Antibody Fv design against a Streptomyces brevispora tetratricopeptide repeat protein

Target, a tetratricopeptide repeat protein from Streptomyces brevispora (possibly a single domain): MRPQDEGTADVPRARALLERHRGRSLRGLGRFEESRDRLGAALRYFRANGDTYNTARTLTDLAETWLDASDTAAARPLIEAAITTLSGQGAEYHVAHLRGMRERCLAEERGTG

Starting Fv, with heavy (HC) and light (LC) chains each numbered sequentially: VH: EVKLHQSGAELVNPGASVKISCKAPGYTSSYDPFEWVKQRPGHGLEWIGEIDPEYGITNYNEKFKDKATFTADTSSNTAYMQLSSLTSDDSAVYYCAKISFRYWGQGTTVTVSS VL: DIELTQSPSSMYASLGERVTITCKASQDIYNLLNWFQQKPGKSPKTLIYHATSLKDGVPSRFSGSGSGQDYSLIISSLEFEDMGIYYCLQAYGLTMTFGGGTKLELK

Structure prediction before any mutation:
């Protein structure tokens, strides 16, 4: 018997999507710490529901909060984790976006060097 | 500093139940869950779980799912934790927190008599 | 559950010393880690959000660093009021977990 009954969240999918939307809005306002709080909640809910696709999309959103705050070191592991997951799912449009974010990290690191 | 207000200390008999309240100021965001934390002397901090007050959705640490029950009243911005079937292991200070632990309550001491 | 191993469990340090407290997670937690200070008889207080972000009002001698599984809280120059117990918390897993704590005492 799989232990899926344990750790399965009682949170509706709509709540996870709402938290991600709130996180994106807060990032747009430059409220990065609050944005990361909302995106972290979305991650927990998507992971609890076994939604690997939206987990990876939310890692992407989290990486963007770090990049917008100019912290490439915090962003890079998130980008790599999201690429790995979304490549395995054939999400080529989103993988191309993530590769662009990776290039942005490299460019910013060279510029600060 | 913003503080959550918790109900007062409880001295109770084994096997009883208690209900702890946690009131957030009216100007705090309604988006964030209330978090509950246990601290026994010498054991550090343990996360009990959380409740989303808007939807009533709960997430319990498996260790506490048969011990703790969360409820919330959005109109008063108050969360509640009921602890049931109390034993001496339940004697602890219980904290609530909100907005990703930015705001903490003062703690509620529960003492289960021997 | 994601385990956090906090080191050391206790330590003595002198005023003005640099203090480093570490927190190791059993898996990657992507900087979703907070640091708290707790003084005797008081509620915990948040020092650092998301591994590196200092909470408004916390002295700048506190900083956080790390990524992946390995995180540190740093006090650049210890002050008398910094004595207490320090905890890390991960908020990546479905079940949030605290480290075991580090008691910091004046030498």

All structures and binding effects described here were computed, not measured.

1. LC p.Asn31Leu replaced a CDR-L1 residue that only grazed target Trp66 and Ala74. Predicted target engagement improved greatly over the starting design, making this mutant the running best. Leucine nestled against target Trp66, Ala74 and Leu78, and LC His50 gained a hydrogen bond to target Glu33. This hydrophobic helical patch probably suited a hydrocarbon side chain better than a polar amide.

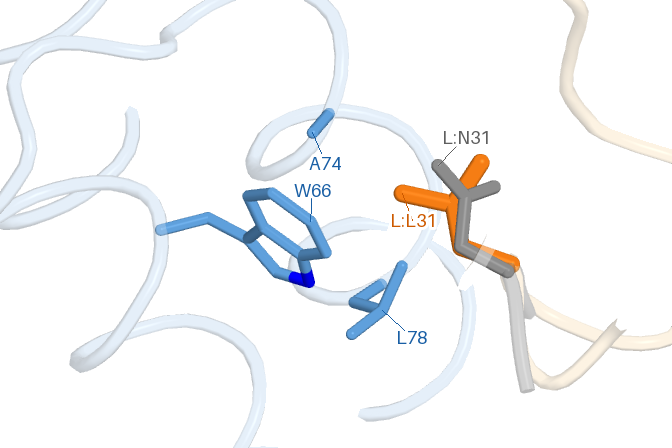
LC p.Asn31Leu beside target Trp66, Ala74 and Leu78, with the old side chain gray, the new one orange and target residues blue. In every panel, a dashed line is a polar contact in that particular model; the text follows the consensus of the predictions, so the two can differ.

2. HC p.Gly56Tyr in CDR-H2 came with LC p.Leu94Gln in CDR-L3. The glycine had brushed target Gln4, and the leucine had rested on target Ala48. With these mutations, predicted binding appeared greatly diminished, and neither was kept. No reliable complex emerged. Either added bulk in the heavy loop or lost hydrophobic contact could have been responsible.

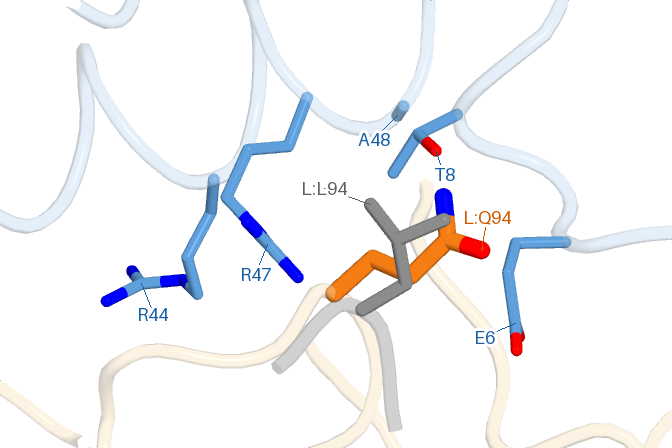
LC p.Leu94Gln with target Glu6, Thr8, Arg44, Arg47 and Ala48.

3. LC p.His50Tyr changed a CDR-L2 residue that hydrogen-bonded to target Glu33 and Asp37 and lay against Arg36 and Trp66. The expected effect was much weaker binding, so histidine stayed. The mutant could not be placed with confidence. Tyrosine's longer ring may have been unable to reproduce the imidazole's hydrogen bonding in that space.

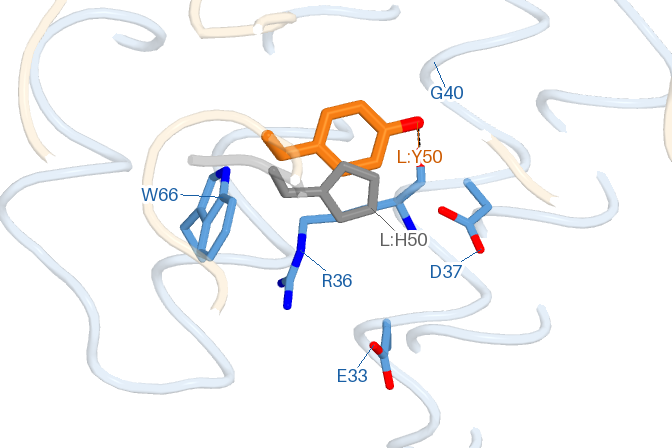
LC p.His50Tyr with target Glu33, Arg36, Asp37, Gly40 and Trp66.

4. LC p.Tyr92His altered a CDR-L3 residue that leaned on target Leu43 and Arg47 and hydrogen-bonded to the latter. In the predictions, this mutant performed far worse than the running best and was dropped. Its binding position was uncertain. A polar imidazole was plausibly a poor partner for leucine and the hydrocarbon stem of arginine.

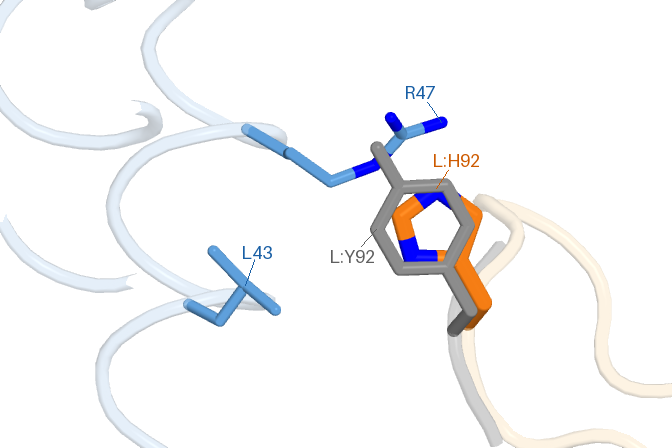
LC p.Tyr92His laid onto the earlier design's pose, with target Leu43 and Arg47.

5. HC p.Tyr31Asp replaced a CDR-H1 ring resting against target Arg22. Predicted engagement was comparable to the running best, which remained unchanged. Aspartate formed salt bridges and backbone hydrogen bonds with target Arg22 and Arg38. HC Glu50 also gained a hydrogen bond to target Tyr45, and HC Asp52 a salt bridge to target Arg22. The cost of removing water from charged groups may have offset these gains.

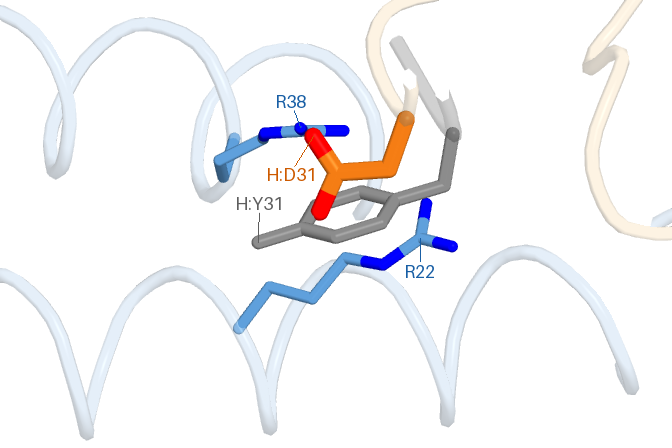
HC p.Tyr31Asp with target Arg22 and Arg38, the old binder laid onto the new pose.

6. LC p.Tyr92Trp enlarged the ring that contacted target Leu43 and Arg47. In its presence, modelled binding appeared sharply diminished, and the mutation was discarded. No dependable binding arrangement was found. The indole may have been too bulky for this site.

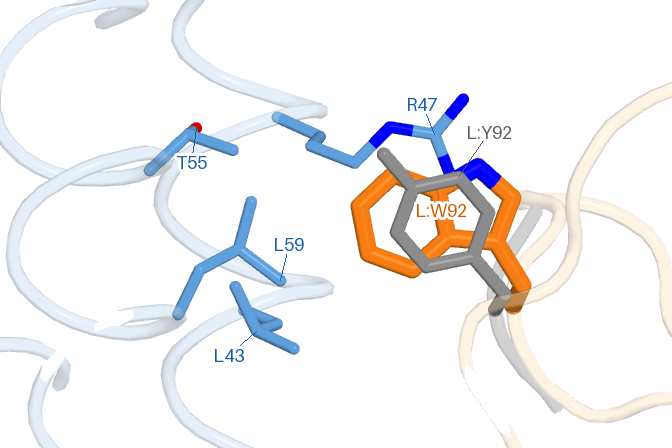
LC p.Tyr92Trp with target Leu43, Arg47, Thr55 and Leu59.

7. LC p.Tyr92Phe removed the hydroxyl from that same tyrosine, a hydrogen-bond partner of target Arg47. Binding was predicted to get stronger, and this mutant became the running best. Phenylalanine still lay against target Leu43 and Arg47, without the hydrogen bond, suggesting that the site preferred a nonpolar side chain. Elsewhere, HC Glu50 bonded to target Tyr45 and HC Asp52 paired with target Arg22, while HC Ile57 left target Val11 and LC Ser53 lost its bond to target Glu33.

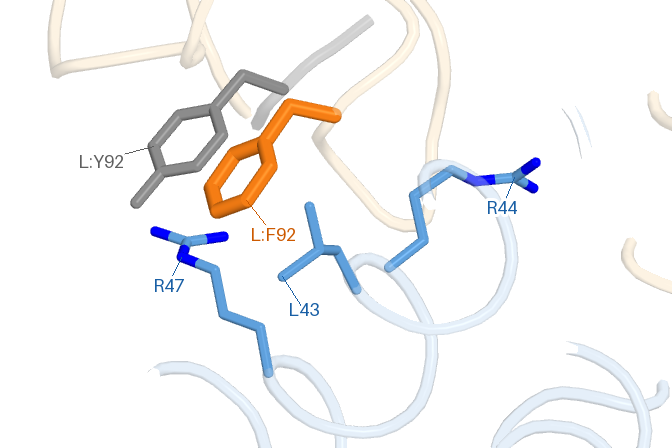
LC p.Tyr92Phe with target Leu43, Arg44 and Arg47.

8. HC p.Asp32Leu in CDR-H1 was combined with LC p.Tyr30Ile in CDR-L1. The aspartate had formed a salt bridge with target Arg38, and the tyrosine had covered target Leu59, Leu78 and Ala81. The mutant's computed performance was far worse than the running best, so both residues stayed. Its placement was unreliable, perhaps through loss of the charge pair, the broad ring or both.

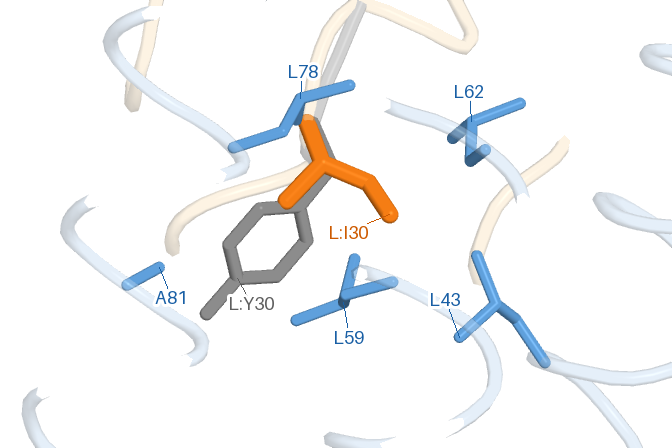
LC p.Tyr30Ile laid onto the earlier design's pose, with target Leu43, Leu59, Leu62, Leu78 and Ala81.

9. HC p.Tyr31Leu replaced a ring that now touched target Arg22 and Arg38. Predicted engagement was reduced relative to the running best, and tyrosine was retained. Leucine kept contact with target Arg22 and made a backbone hydrogen bond to Arg15, but no longer reached Arg38. LC Met96 also lost contact with target Arg44. Arginines pair well with aromatic faces or carboxylates, and lacking either may have cost leucine.

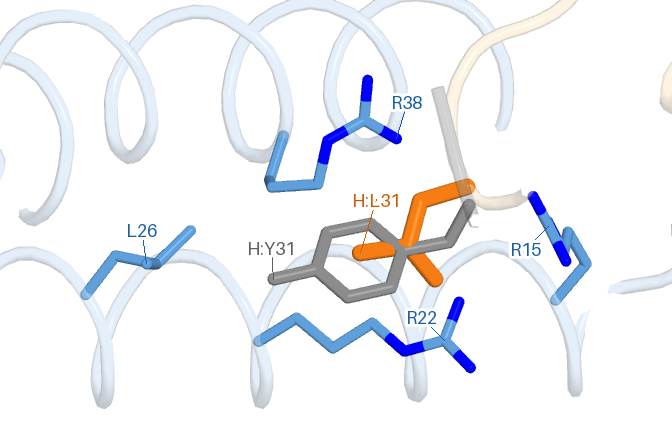
HC p.Tyr31Leu with target Arg15, Arg22, Leu26 and Arg38.

10. HC p.Arg102Asp reversed the charge of a CDR-H3 residue salt-bridged to target Asp37. With this mutation, computed binding appeared much diminished, and arginine stayed. The complex could not be modelled with confidence. An attraction had probably become a repulsion near acidic target Asp37 and Glu33.

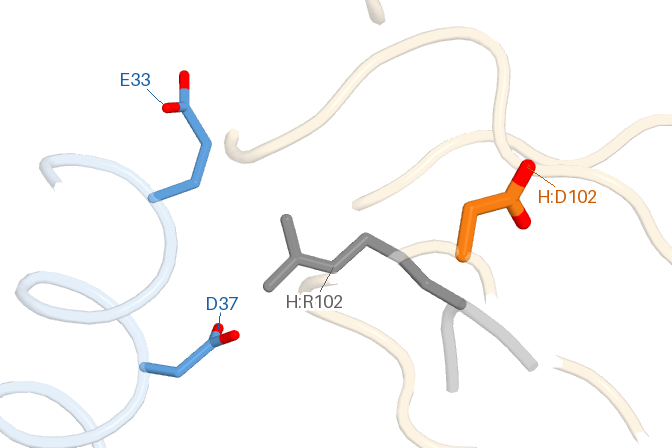
HC p.Arg102Asp with target Glu33 and Asp37.

11. LC p.Ile29Val in CDR-L1 accompanied LC p.Phe92Val. The isoleucine had no persistent target contact, while the phenylalanine lay against target Leu43 and Arg47. The expected effect was much stronger binding, and both mutations entered the running best. LC Val29 likewise made no lasting contact, while LC Val92 touched target Arg47 and hydrogen-bonded to it through the backbone. LC Tyr30 now reached target Leu43, and LC Leu32 exchanged target Gly40 for Leu62. Smaller side chains may have let CDR-L1 settle onto the hydrophobic surface, though neither mutation was tested alone.

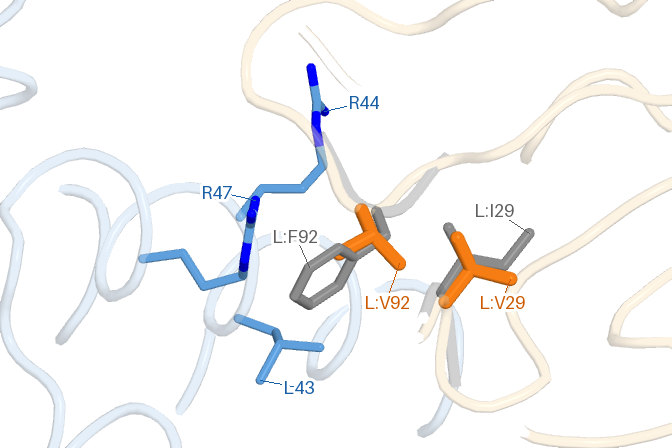
LC p.Phe92Val and LC p.Ile29Val with target Leu43, Arg44 and Arg47.

12. HC p.Tyr31Trp was paired with LC p.Gly93Asp in CDR-L3. The tyrosine had contacted target Arg22 and Arg38, and the glycine had made a backbone hydrogen bond to target Arg44. The mutant was predicted to perform on par with the running best and was not adopted. Those contacts survived, with tryptophan adding a backbone hydrogen bond to target Arg38 and aspartate a salt bridge to target Arg47. Among other shifts, LC Tyr30 lost target Leu43, so gains and losses may have cancelled.

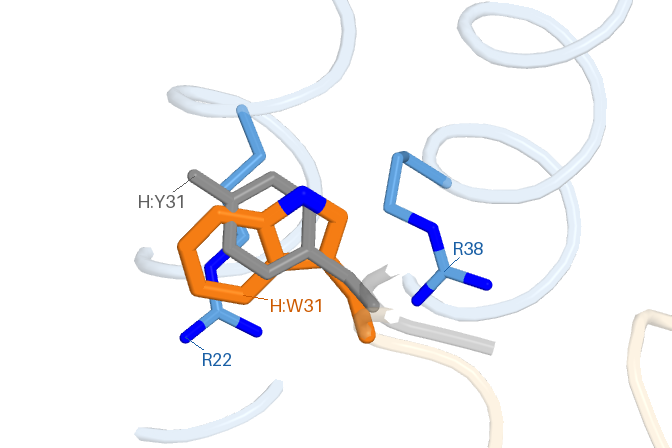
HC p.Tyr31Trp with target Arg22 and Arg38.

13. LC p.Tyr30His came with LC p.Met96Thr in CDR-L3. The tyrosine had spanned target Leu43, Leu59, Leu78 and Ala81, and the methionine had lain along target Arg44. Modelled engagement was comparable to the running best, which stood. Histidine kept the leucine contacts but not target Ala81, and threonine hydrogen-bonded to target Arg44. HC Glu50 gained a salt bridge to target Arg15, while LC Leu31 lost target Trp66. New polar interactions perhaps balanced reduced hydrophobic contact.

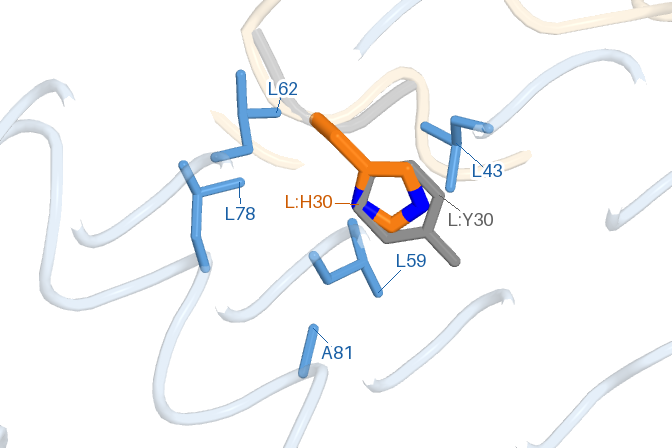
LC p.Tyr30His with target Leu43, Leu59, Leu62, Leu78 and Ala81.

14. HC p.Ile57Trp in CDR-H2 was combined with LC p.His50Lys. The isoleucine had touched target Arg15, while the histidine had bonded to target Asp37 and contacted Glu33, Arg36 and Trp66. In their presence, predicted binding appeared greatly diminished, and both were rejected. No trustworthy pose resulted. Lysine may have lacked histidine's compact fit despite the nearby acids, but the bulky tryptophan could equally have been responsible.

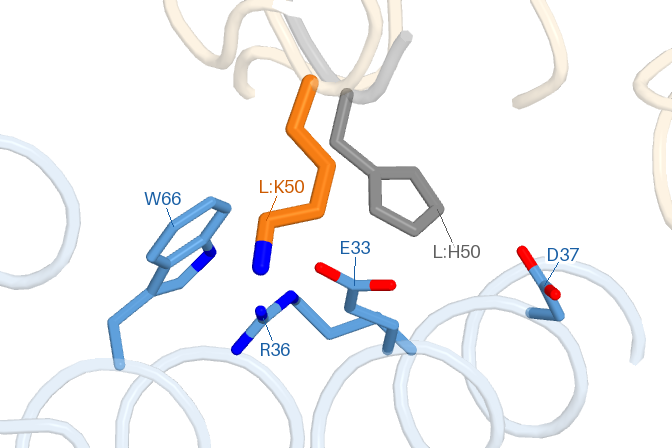
LC p.His50Lys laid onto the earlier design's pose, with target Glu33, Arg36, Asp37 and Trp66.

15. LC p.Val92Tyr and LC p.Met96Phe placed rings where valine had met target Arg47 and methionine target Arg44. Binding was predicted to get much weaker, so neither was carried forward. Tyrosine contacted target Leu43 and hydrogen-bonded to Arg47, and phenylalanine lay against target Arg44. However, the pose shifted: LC Tyr30 lost target Leu43 and LC Gln27 its bond to target Arg47, although LC His50 and LC Ser53 gained bonds to target Glu33. The added bulk possibly displaced CDR-L1, with each mutation's share unresolved.

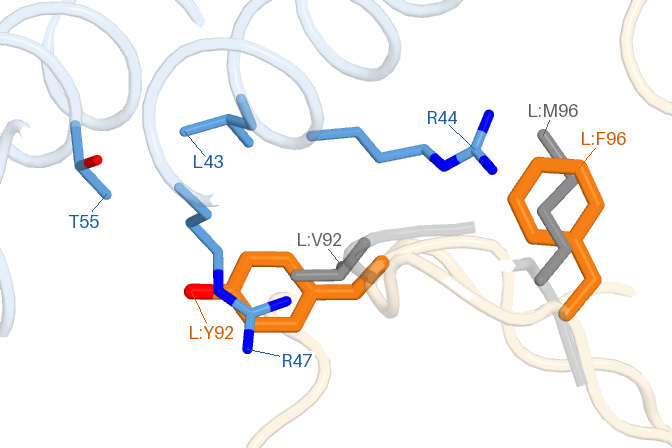
LC p.Val92Tyr and LC p.Met96Phe with target Leu43, Arg44, Arg47 and Thr55.

16. HC p.Glu50Arg reversed a CDR-H2 charge that formed a salt bridge with target Arg44 and a hydrogen bond with Tyr45. In the predictions, the mutant performed far worse than the running best and was set aside. Its position on the target was uncertain. A positive side chain was probably repelled by target Arg44 and nearby Arg15.

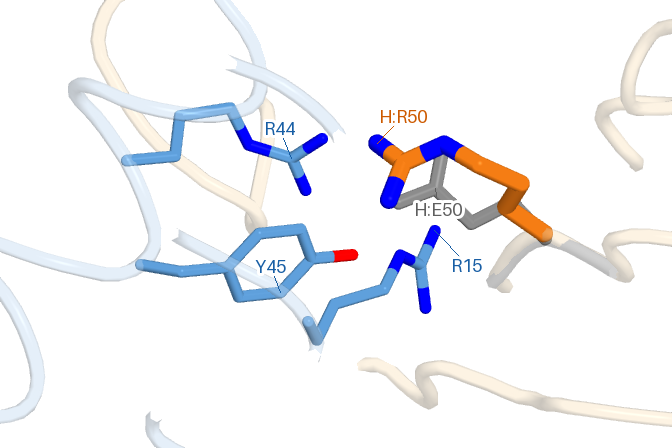
HC p.Glu50Arg laid onto the earlier design's pose, with target Arg15, Arg44 and Tyr45.

17. LC p.Tyr49Asn shortened a framework residue that rested against and hydrogen-bonded to target Glu33. Predicted engagement was comparable to the running best, so tyrosine remained. Asparagine scarcely reached target Glu33, but LC His50 and LC Ser53 formed hydrogen bonds to it, which may have compensated.

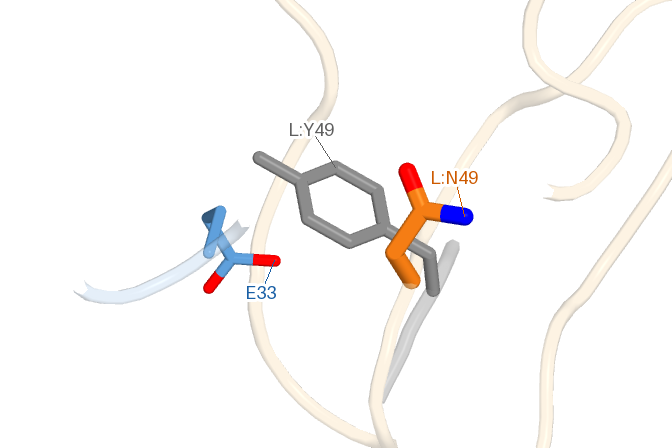
LC p.Tyr49Asn with target Glu33.

The overall best was mutant 11, predicted to bind far better than the start, with a confidently modelled interface. It differed from the starting Fv by LC p.Ile29Val, LC p.Asn31Leu and LC p.Tyr92Val.

Final sequence: VH: EVKLHQSGAELVNPGASVKISCKAPGYTSSYDPFEWVKQRPGHGLEWIGEIDPEYGITNYNEKFKDKATFTADTSSNTAYMQLSSLTSDDSAVYYCAKISFRYWGQGTTVTVSS VL: DIELTQSPSSMYASLGERVTITCKASQDVYLLLNWFQQKPGKSPKTLIYHATSLKDGVPSRFSGSGSGQDYSLIISSLEFEDMGIYYCLQAVGLTMTFGGGTKLELK

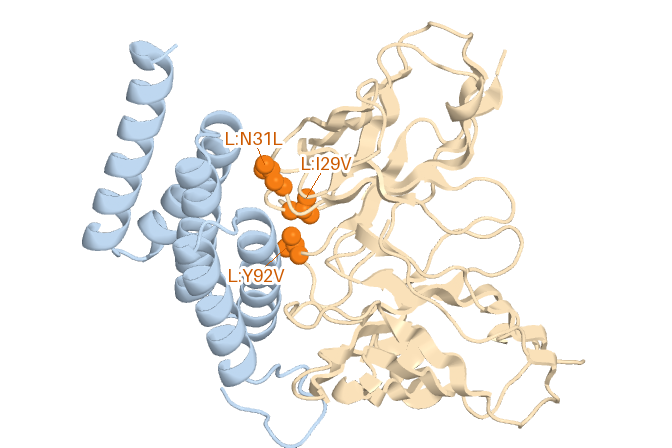
The whole final complex, with the target pale blue, the binder pale orange and side chains differing from the start as orange spheres.

The predictions favored hydrophobic coverage of the target's helical patch of Leu43, Leu59, Leu62, Trp66, Ala74, Leu78 and Ala81, supplied by a ring at LC 30 and leucines at LC 31 and 32. At LC 92, beside target Arg47, they favored a nonpolar side chain no larger than phenylalanine, with valine best when accompanied by LC Val29. Histidine and tryptophan fared poorly there.

Around that patch, the predictions favored matched charges: HC Glu50 against target Arg44, HC Arg102 against target Asp37 and, less directly tested, HC Asp32 against target Arg38. They favored keeping LC His50 beside target Glu33 and Asp37, and an aromatic or acidic residue rather than leucine at HC 31, facing target Arg22 and Arg38. LC 49 tolerated a smaller polar residue. The main changes to avoid were charge reversals at the salt bridges and added bulk in CDR-L3, while extra polar contacts did not by themselves ensure better predicted binding.